# Reading an interface, side chain by side chain: a minibinder for a BON domain protein

Our target was a BON domain-containing protein from an unclassified Curtobacterium, and the sequence we used may be just one domain of it.

Here is the target: MTDTHLQSLALAGVVASGLPNPLPASSARYTVPAVFNRRPEPMEAQAIVTSSVRNAMATAGYPEVTLEIADRRLLIGHTSLEELEQGLAEEIATVVDEISRNVAVEKQRRIDVAQGEAEDRDARAKEVTRAAERISFTPRGRA

And here is the starting design, a 64-residue minibinder: SPEREAQSTLEDFLALAANYRNNRGSMSRRQKAAAQLAMPGAYQDYLEALARYRRSRRRRGGSR

The two are predicted to dock like this:
């Protein structure tokens, strides 16, 4: 279904129309919707919402920030535009970039494994065929 | 709903376009190429959602 040359997954901006209106006071926390350059694939979406990403975010100084995927959007919860501008946006962009690369590597590994399994099945099938072709039904009494 | 899907996909496209417009001066060549691929894709998603919305109105006797 999807094209053969998917570009790397990345965030491409904030969806301003999805922000609270009016925007809460500067000390308040709210959800900021960002838009991806394409819809994440299932492996990418799953990787973004894992506990290892939540732990990385906490280690980077953002323990309350949550990430959720909604179609083409990343919903960045418990944050603010100021927090994003001051460093969180760069941190999230870095995490998404790492995930995009790691998923691409894992997909290639799965292709290589599947190809090897197909080759093994083919090789065994050829061995079985050769063994079958060696079977001869010769009556006893000739020699 | 079809109507909400059409609005949401339009909003996504507009956000991509605004990001490119506002930030292209600081984008690398690779980043510009990625944005130029992403914008038509998002616009196509909007057109498909709009077509679905228009069809849903015809099925429901969309005149009032």
């Amino acid at each position: 279904m999807t094209d053969t040359h998917l570009q790397s997954l990345a965030l491409a901006g904030v969806v301003a129309s999805g922000l609270p209106n009016p925007l809460p006071a500067s000390s308040a926390r709210y959800t900021v919707p960002a838009v991806f350059n394409r819809r994440p694939e299932p492996m990418e979406a799953q990787a973004i919402v894992t506990s290892s990403v939540r732990n990385a975010m906490a280690t980077a100084g953002y323990p309350e920030v949550t990430l959720e995927i909604a179609d083409r959007r990343l919903l960045i919860g418990h944050t603010s535009l100021e927090e994003l501008e001051q460093g969180l946006a760069e941190e999230i962009a870095t995490v998404v970039d790492e995930i995009s690369r790691n998923v691409a590597v894992e997909k290639q590994r799965r292709i290589d494994v599947a190809q090897g399994e197909a080759e093994d099945r083919d090789a065994r099938a050829k061995e079985v065929t050769r063994a079958a072709e060696r079977i001869s039904f010769t009556p006893r009494g000739r020699a | 709903s079809p109507e909400r899907e059409a609005q949401s996909t339009l909003e996504d496209f507009l956000a991509l376009a605004a990001n490119y417009r506002n930030n292209r001066g600081s984008m690398s060549r690779r980043q510009k190429a990625a944005a130029q691929l992403a914008m038509p894709g998002a616009y196509q998603d909007y057109l498909e959602a709009l077509a679905r919305y228009r069809r849903s109105r015809r099925r429901r006797g969309g005149s009032r």

The site on the target was mostly loop: Gln7, Ala12, Val14, Val15, Phe36, Asn37, Arg39 and Arg72. Strands supplied Val35 and Arg73, and a helix supplied Ser17. The binder faced this surface with two helices.

Nothing here was tested at the bench; all structures and effects on binding were computed. Each candidate carried one replacement in the binder and was compared with the running best, initially the starting design.

## 1. Ala38 to Val

In the predictions, Ala38 to Val appeared to compromise binding. Alanine, on the binder's second helix, had rested against the target's Asn37, and valine did too. Elsewhere, though, binder Leu16 lost touch with target Ala12, and binder Asn19 with target Gly13. Perhaps the branched side chain nudged the partners apart. We kept alanine.

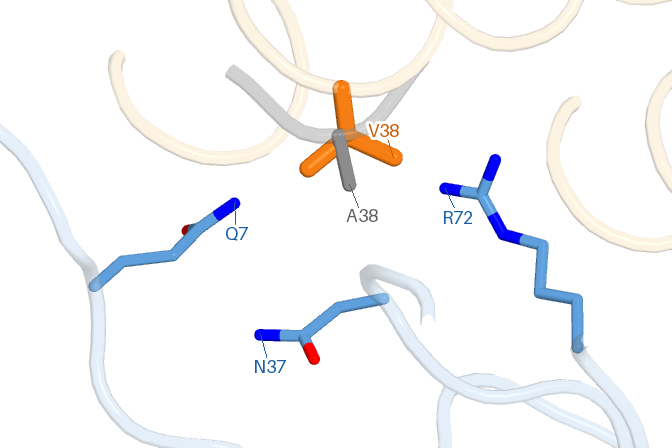
Ala38 to Val near target Gln7, Asn37 and Arg72, with the old side chain gray, the new one orange and target residues blue. In every panel, a dashed line is a polar contact in that particular model; the text counts only contacts that most of the models share.

## 2. Leu16 to Asp

Compared with the running best, the binder carrying Leu16 to Asp showed a large loss of predicted affinity. Leucine, on the first helix, had nestled against the target's Ala12 and Val35. With aspartate, no reliable bound arrangement emerged. Burying a charge against nonpolar side chains costs it its surrounding water, a likely reason for the loss. Leucine stayed.

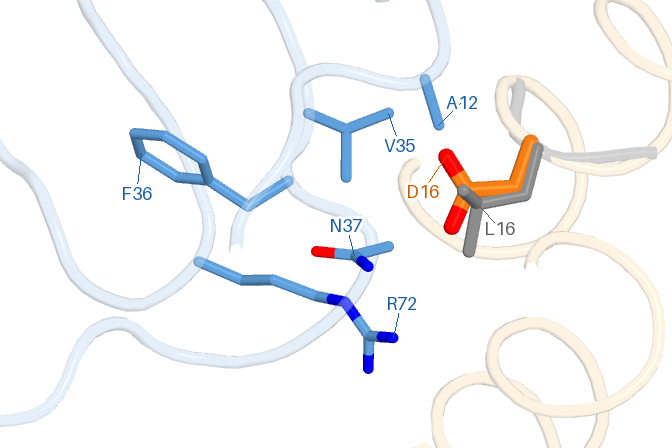
Leu16 to Asp, laid onto the earlier design's pose, with target Ala12, Val35, Phe36, Asn37 and Arg72.

## 3. Asp45 to Lys

Following Asp45 to Lys, the binder was predicted to bind far more weakly. Aspartate, on the second helix, had formed salt bridges with the target's Arg39 and Arg72, whereas the lysine candidate could not be placed with any certainty. Reversing the charge presumably turned attraction into repulsion, and we left this replacement behind.

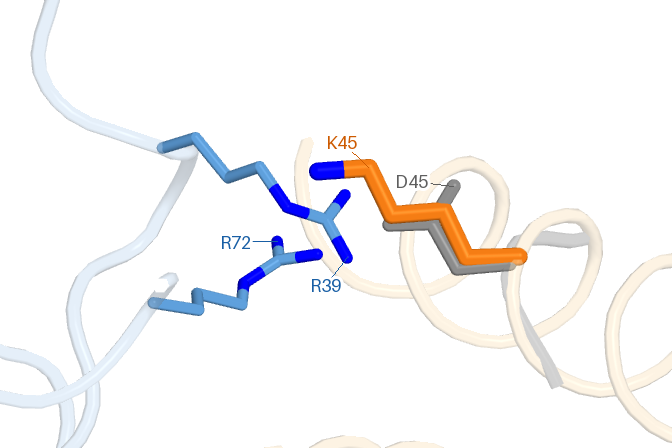
Asp45 to Lys, laid onto the earlier design's pose, beside target Arg39 and Arg72.

## 4. Asp45 to Glu

With Asp45 to Glu, computed binding came out stronger than for the running best. Glutamate preserved the salt bridges to the target's Arg39 and Arg72 and also lay against Arg39. It offers the same charge on a side chain one carbon longer, and that reach probably allowed a closer fit. This candidate became the running best.

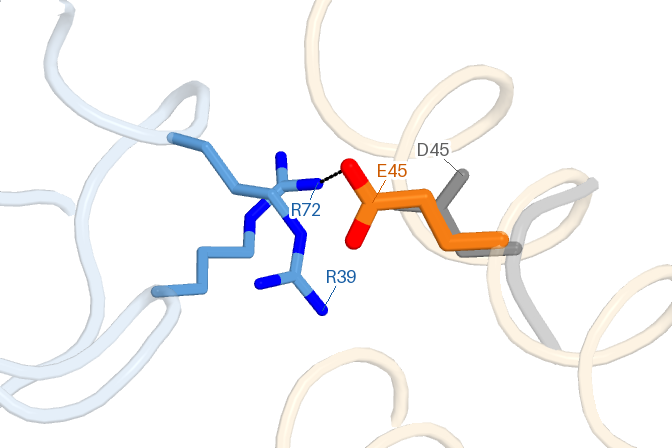
Asp45 to Glu beside target Arg39 and Arg72.

## 5. Ser8 to Thr

As modelled, Ser8 to Thr appeared to be neutral. Both residues, early in the first helix, made a hydrogen bond involving backbone with the target's Arg73, so the added methyl group seemed to matter little. A backbone hydrogen bond also appeared between binder Ala34 and target Gln7, without any clear benefit. We stayed with serine.

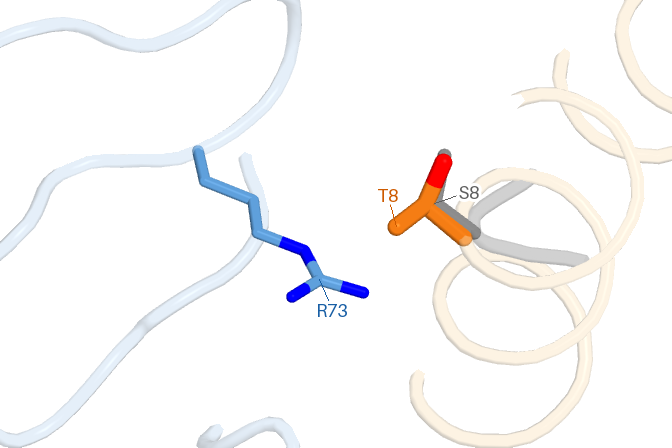
Ser8 to Thr beside target Arg73.

## 6. Glu45 to Trp

Against the running best, the binder carrying Glu45 to Trp showed a steep drop in predicted affinity. Tryptophan still leaned on the target's Arg39, but the salt bridges to Arg39 and Arg72 were gone. Aromatic rings can stack well with arginine, yet here that seemed a poor substitute for a negative charge. Glutamate remained.

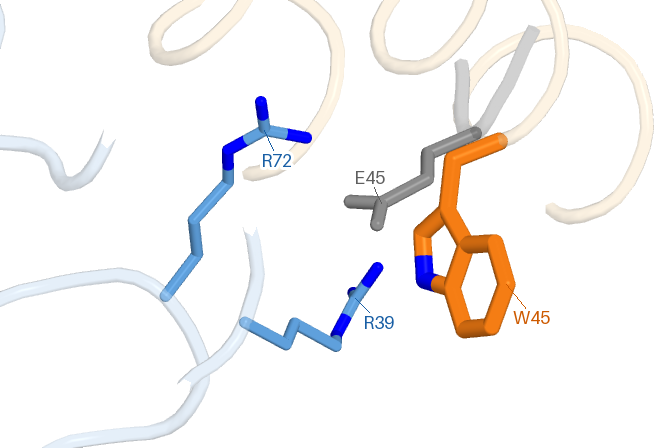
Glu45 to Trp beside target Arg39 and Arg72.

## 7. Ala34 to Gly

After Ala34 to Gly, the binder was expected to bind about as strongly as before. This position on the second helix only grazed the target's Gln7, with or without its methyl group. There was apparently little to lose, and the running best stood.

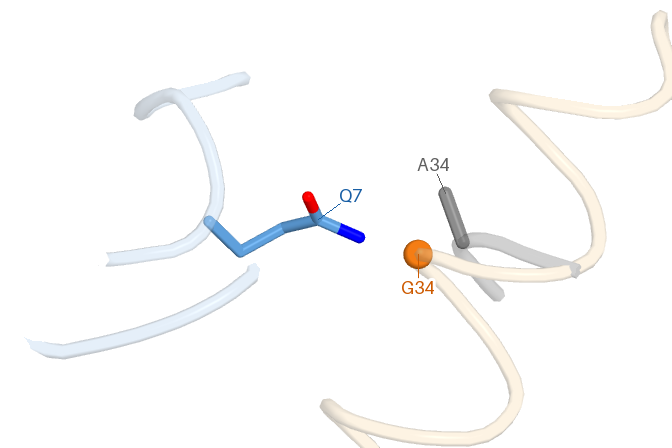
Ala34 to Gly near target Gln7.

## 8. Ala34 to Pro

With Ala34 to Pro, predicted binding came out about equal to that of the running best. Proline, like alanine, just brushed the target's Gln7. Flexible glycine and rigid proline had now given the same answer, suggesting that the interface asked little of this side chain. We retained alanine.

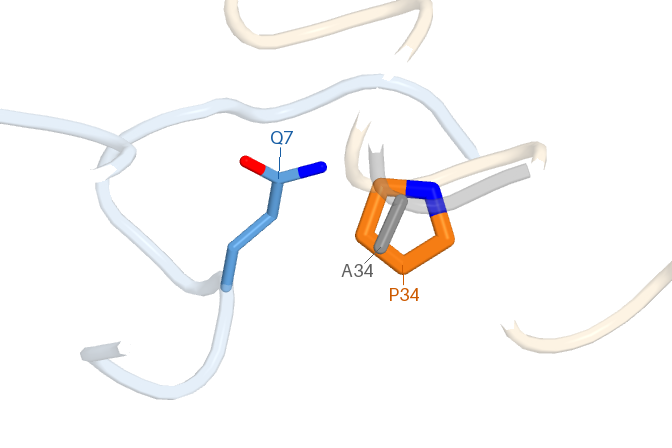
Ala34 to Pro near target Gln7.

## 9. Leu37 to Gln

By the calculations, Leu37 to Gln appeared to leave binding unchanged. Leucine, on the second helix, had sat against the target's Gln7, and the new glutamine made a hydrogen bond to that same residue. Trading packing for a polar bond may have been an even exchange, since water competes for such bonds. Leucine stayed.

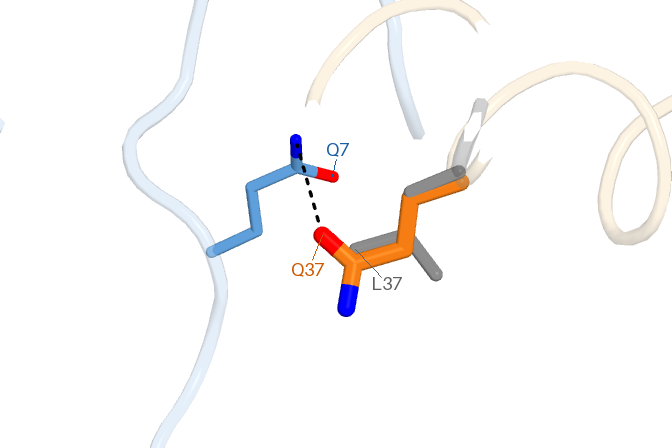
Leu37 to Gln beside target Gln7.

## 10. Asp12 to Gly

Relative to the running best, the binder carrying Asp12 to Gly showed a severe loss of computed affinity. Aspartate, on the first helix, had pressed against the target's Val35 and Arg73 and formed a salt bridge with the latter. The glycine candidate found no dependable binding position. Notice that glycine removes charge and packing together, and can also loosen a helix, so we could not separate those causes. We kept aspartate.

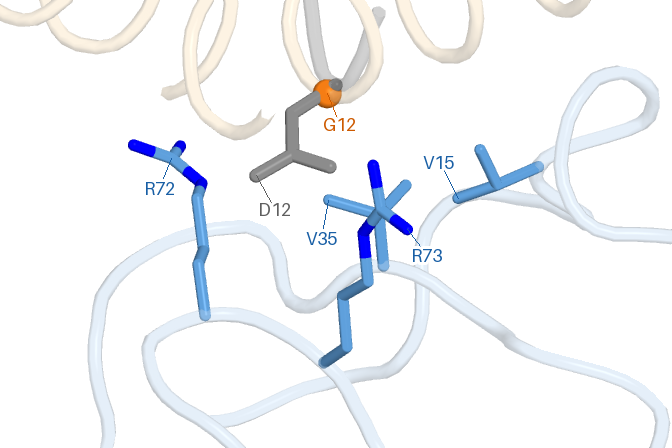
Asp12 to Gly, laid onto the earlier design's pose, with target Val15, Val35, Arg72 and Arg73.

## 11. Ala15 to Gly

Following Ala15 to Gly, the binder was predicted to hold the target more weakly. Alanine, on the first helix, had fitted against the target's Val15; glycine lost that contact and only skimmed target Ala12 and Val14. Unlike the methyl group at binder position 34, this one seemed to fill useful space, and it may have steadied the helix too. Alanine remained.

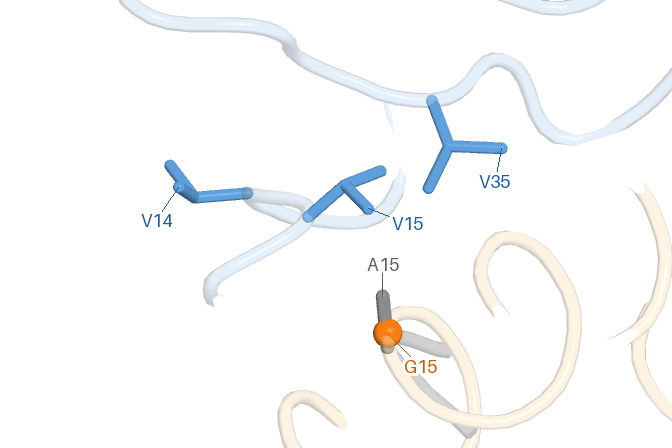
Ala15 to Gly near target Val14, Val15 and Val35.

## 12. Pro40 to Lys

With Pro40 to Lys, modelled binding came out stronger than for the running best. Neither residue, on the second helix, made lasting contact with the target. Elsewhere, binder Ala34 gained a backbone hydrogen bond to target Gln7, while binder Asn19 lost contact with target Gly13.

That hydrogen bond had also accompanied the neutral threonine replacement, so the contacts did not really explain the gain. Proline disrupts a helix's own hydrogen bonding, and removing it may have helped the helix settle. This candidate became the running best, carrying both Lys40 and Glu45.

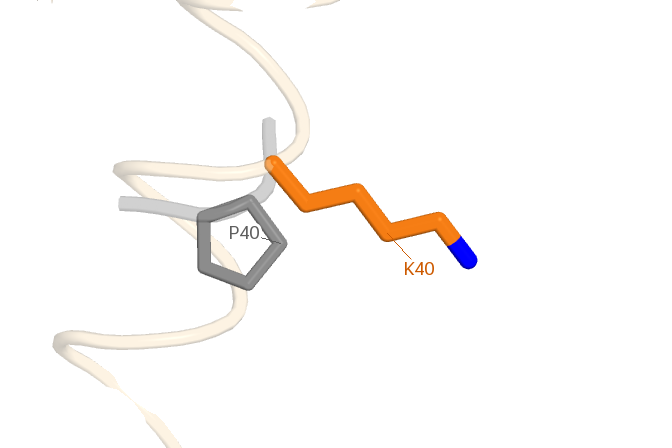
Pro40 to Lys, with no target residue close enough to be drawn.

## 13. Ala38 to Gln

In the model, Ala38 to Gln appeared to compromise binding badly. Alanine in the running best touched the target's Asn37 and made a backbone hydrogen bond to target Arg72. Glutamine kept both, though the bond between binder Ala34 and target Gln7 disappeared. That alone hardly explained so large a drop; crowding by the longer, polar side chain was a possibility. We kept alanine.

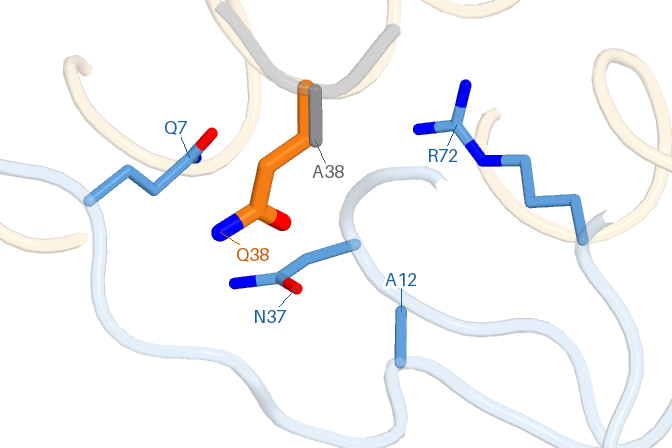
Ala38 to Gln among target Gln7, Ala12, Asn37 and Arg72.

## 14. Glu45 to Arg

Compared with the running best, the binder carrying Glu45 to Arg showed a loss of predicted affinity. Glutamate's packing and salt bridges at the target's Arg39 and Arg72 vanished, and the binder took up a different pose in which Arg45 had no consistent partner. As with lysine and tryptophan, giving up the negative charge seemed costly. Glutamate stayed.

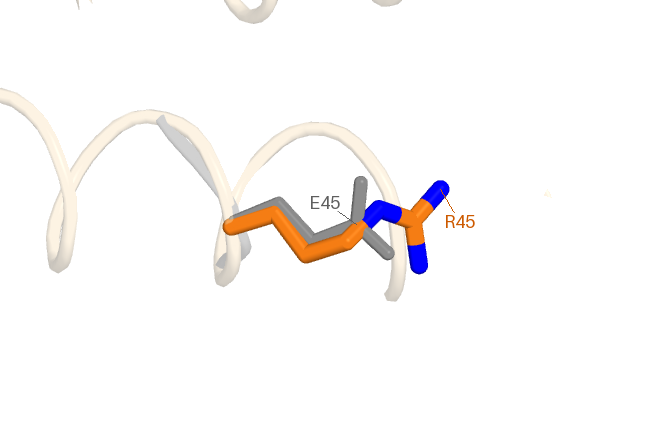
Glu45 to Arg, with the old binder laid onto the new pose and no target residue close enough to be drawn.

## 15. Asn19 to Arg

Following Asn19 to Arg, the binder was expected to bind much more weakly. Asparagine, on the first helix, had rested on the target's Ala12 and made a hydrogen bond to its backbone. Arginine made no sustained contact, the binder shifted, and the bond from binder Ala34 to target Gln7 was lost. A short amide probably suited that backbone in a way a long, charged side chain could not. We retained asparagine.

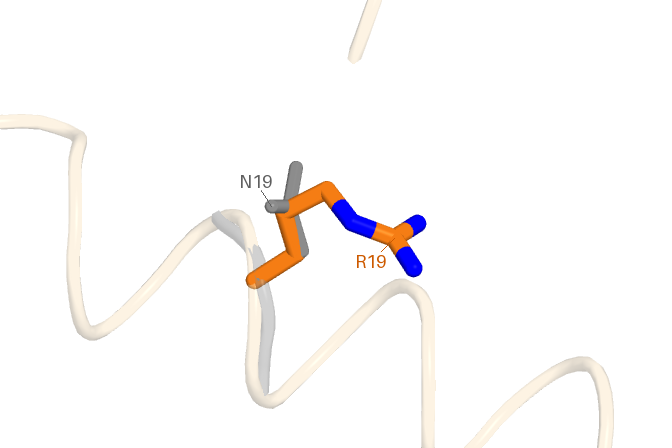
Asn19 to Arg, with the old binder laid onto the new pose and no target residue close enough to be drawn.

## 16. Ala38 to Leu

With Ala38 to Leu, computed binding came out weaker than for the running best. Leucine reached the target's Thr4, Gln7 and Arg38 as well as Asn37. Binder Leu16 also gained contact with target Asn37, and binder Leu37 with target Thr2 and Thr4. But the backbone hydrogen bonds from binder positions 38 and 34, to target Arg72 and Gln7 respectively, were lost.

So more contact did not mean a better design. Valine, glutamine and leucine had all fallen short, suggesting that this spot suited a small residue. Alanine stayed.

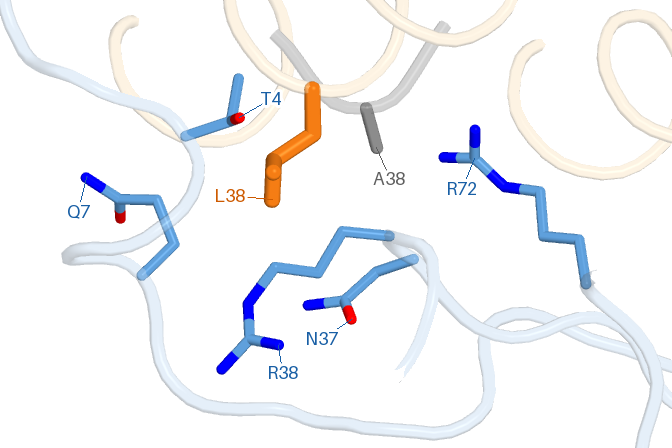
Ala38 to Leu among target Thr4, Gln7, Asn37, Arg38 and Arg72.

## Where we ended up

The best design overall was candidate 12, combining Asp45 to Glu with Pro40 to Lys. It was predicted to bind far better than the starting design, and its interface was modelled with confidence.

Here is its sequence: SPEREAQSTLEDFLALAANYRNNRGSMSRRQKAAAQLAMKGAYQEYLEALARYRRSRRRRGGSR

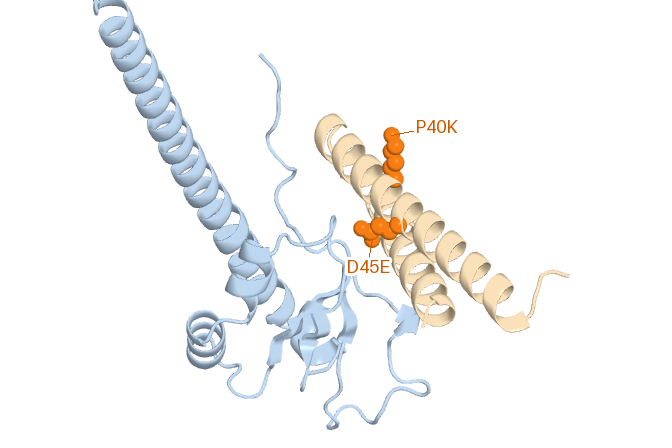
The whole final complex, with the target pale blue, the binder pale orange and the side chains that differ from the start as orange spheres.

## What this target wanted

First, the predictions favored acidic side chains facing the target's arginines: binder Asp12 at Arg73, and binder Glu45 at Arg39 and Arg72, where glutamate outdid aspartate. Binder Glu11 also paired with target Arg73 and touched Ser17, but was never varied.

Second, they favored a close fit along the binder's first helix, with nonpolar Ala15 against target Val15, hydrophobic Leu16 against target Ala12 and Val35, and the short amide of Asn19 at the backbone of target Ala12. On the second helix, they preferred a small alanine at position 38, beside target Asn37, and lysine over proline at position 40, away from direct contact. Binder positions 8, 34 and 37 tolerated the replacements tried.

What the predictions warned against in the binder was glycine at 12 or 15, a negative charge at 16, arginine at 19, anything larger than alanine at 38, and a positive or bulky aromatic side chain at 45.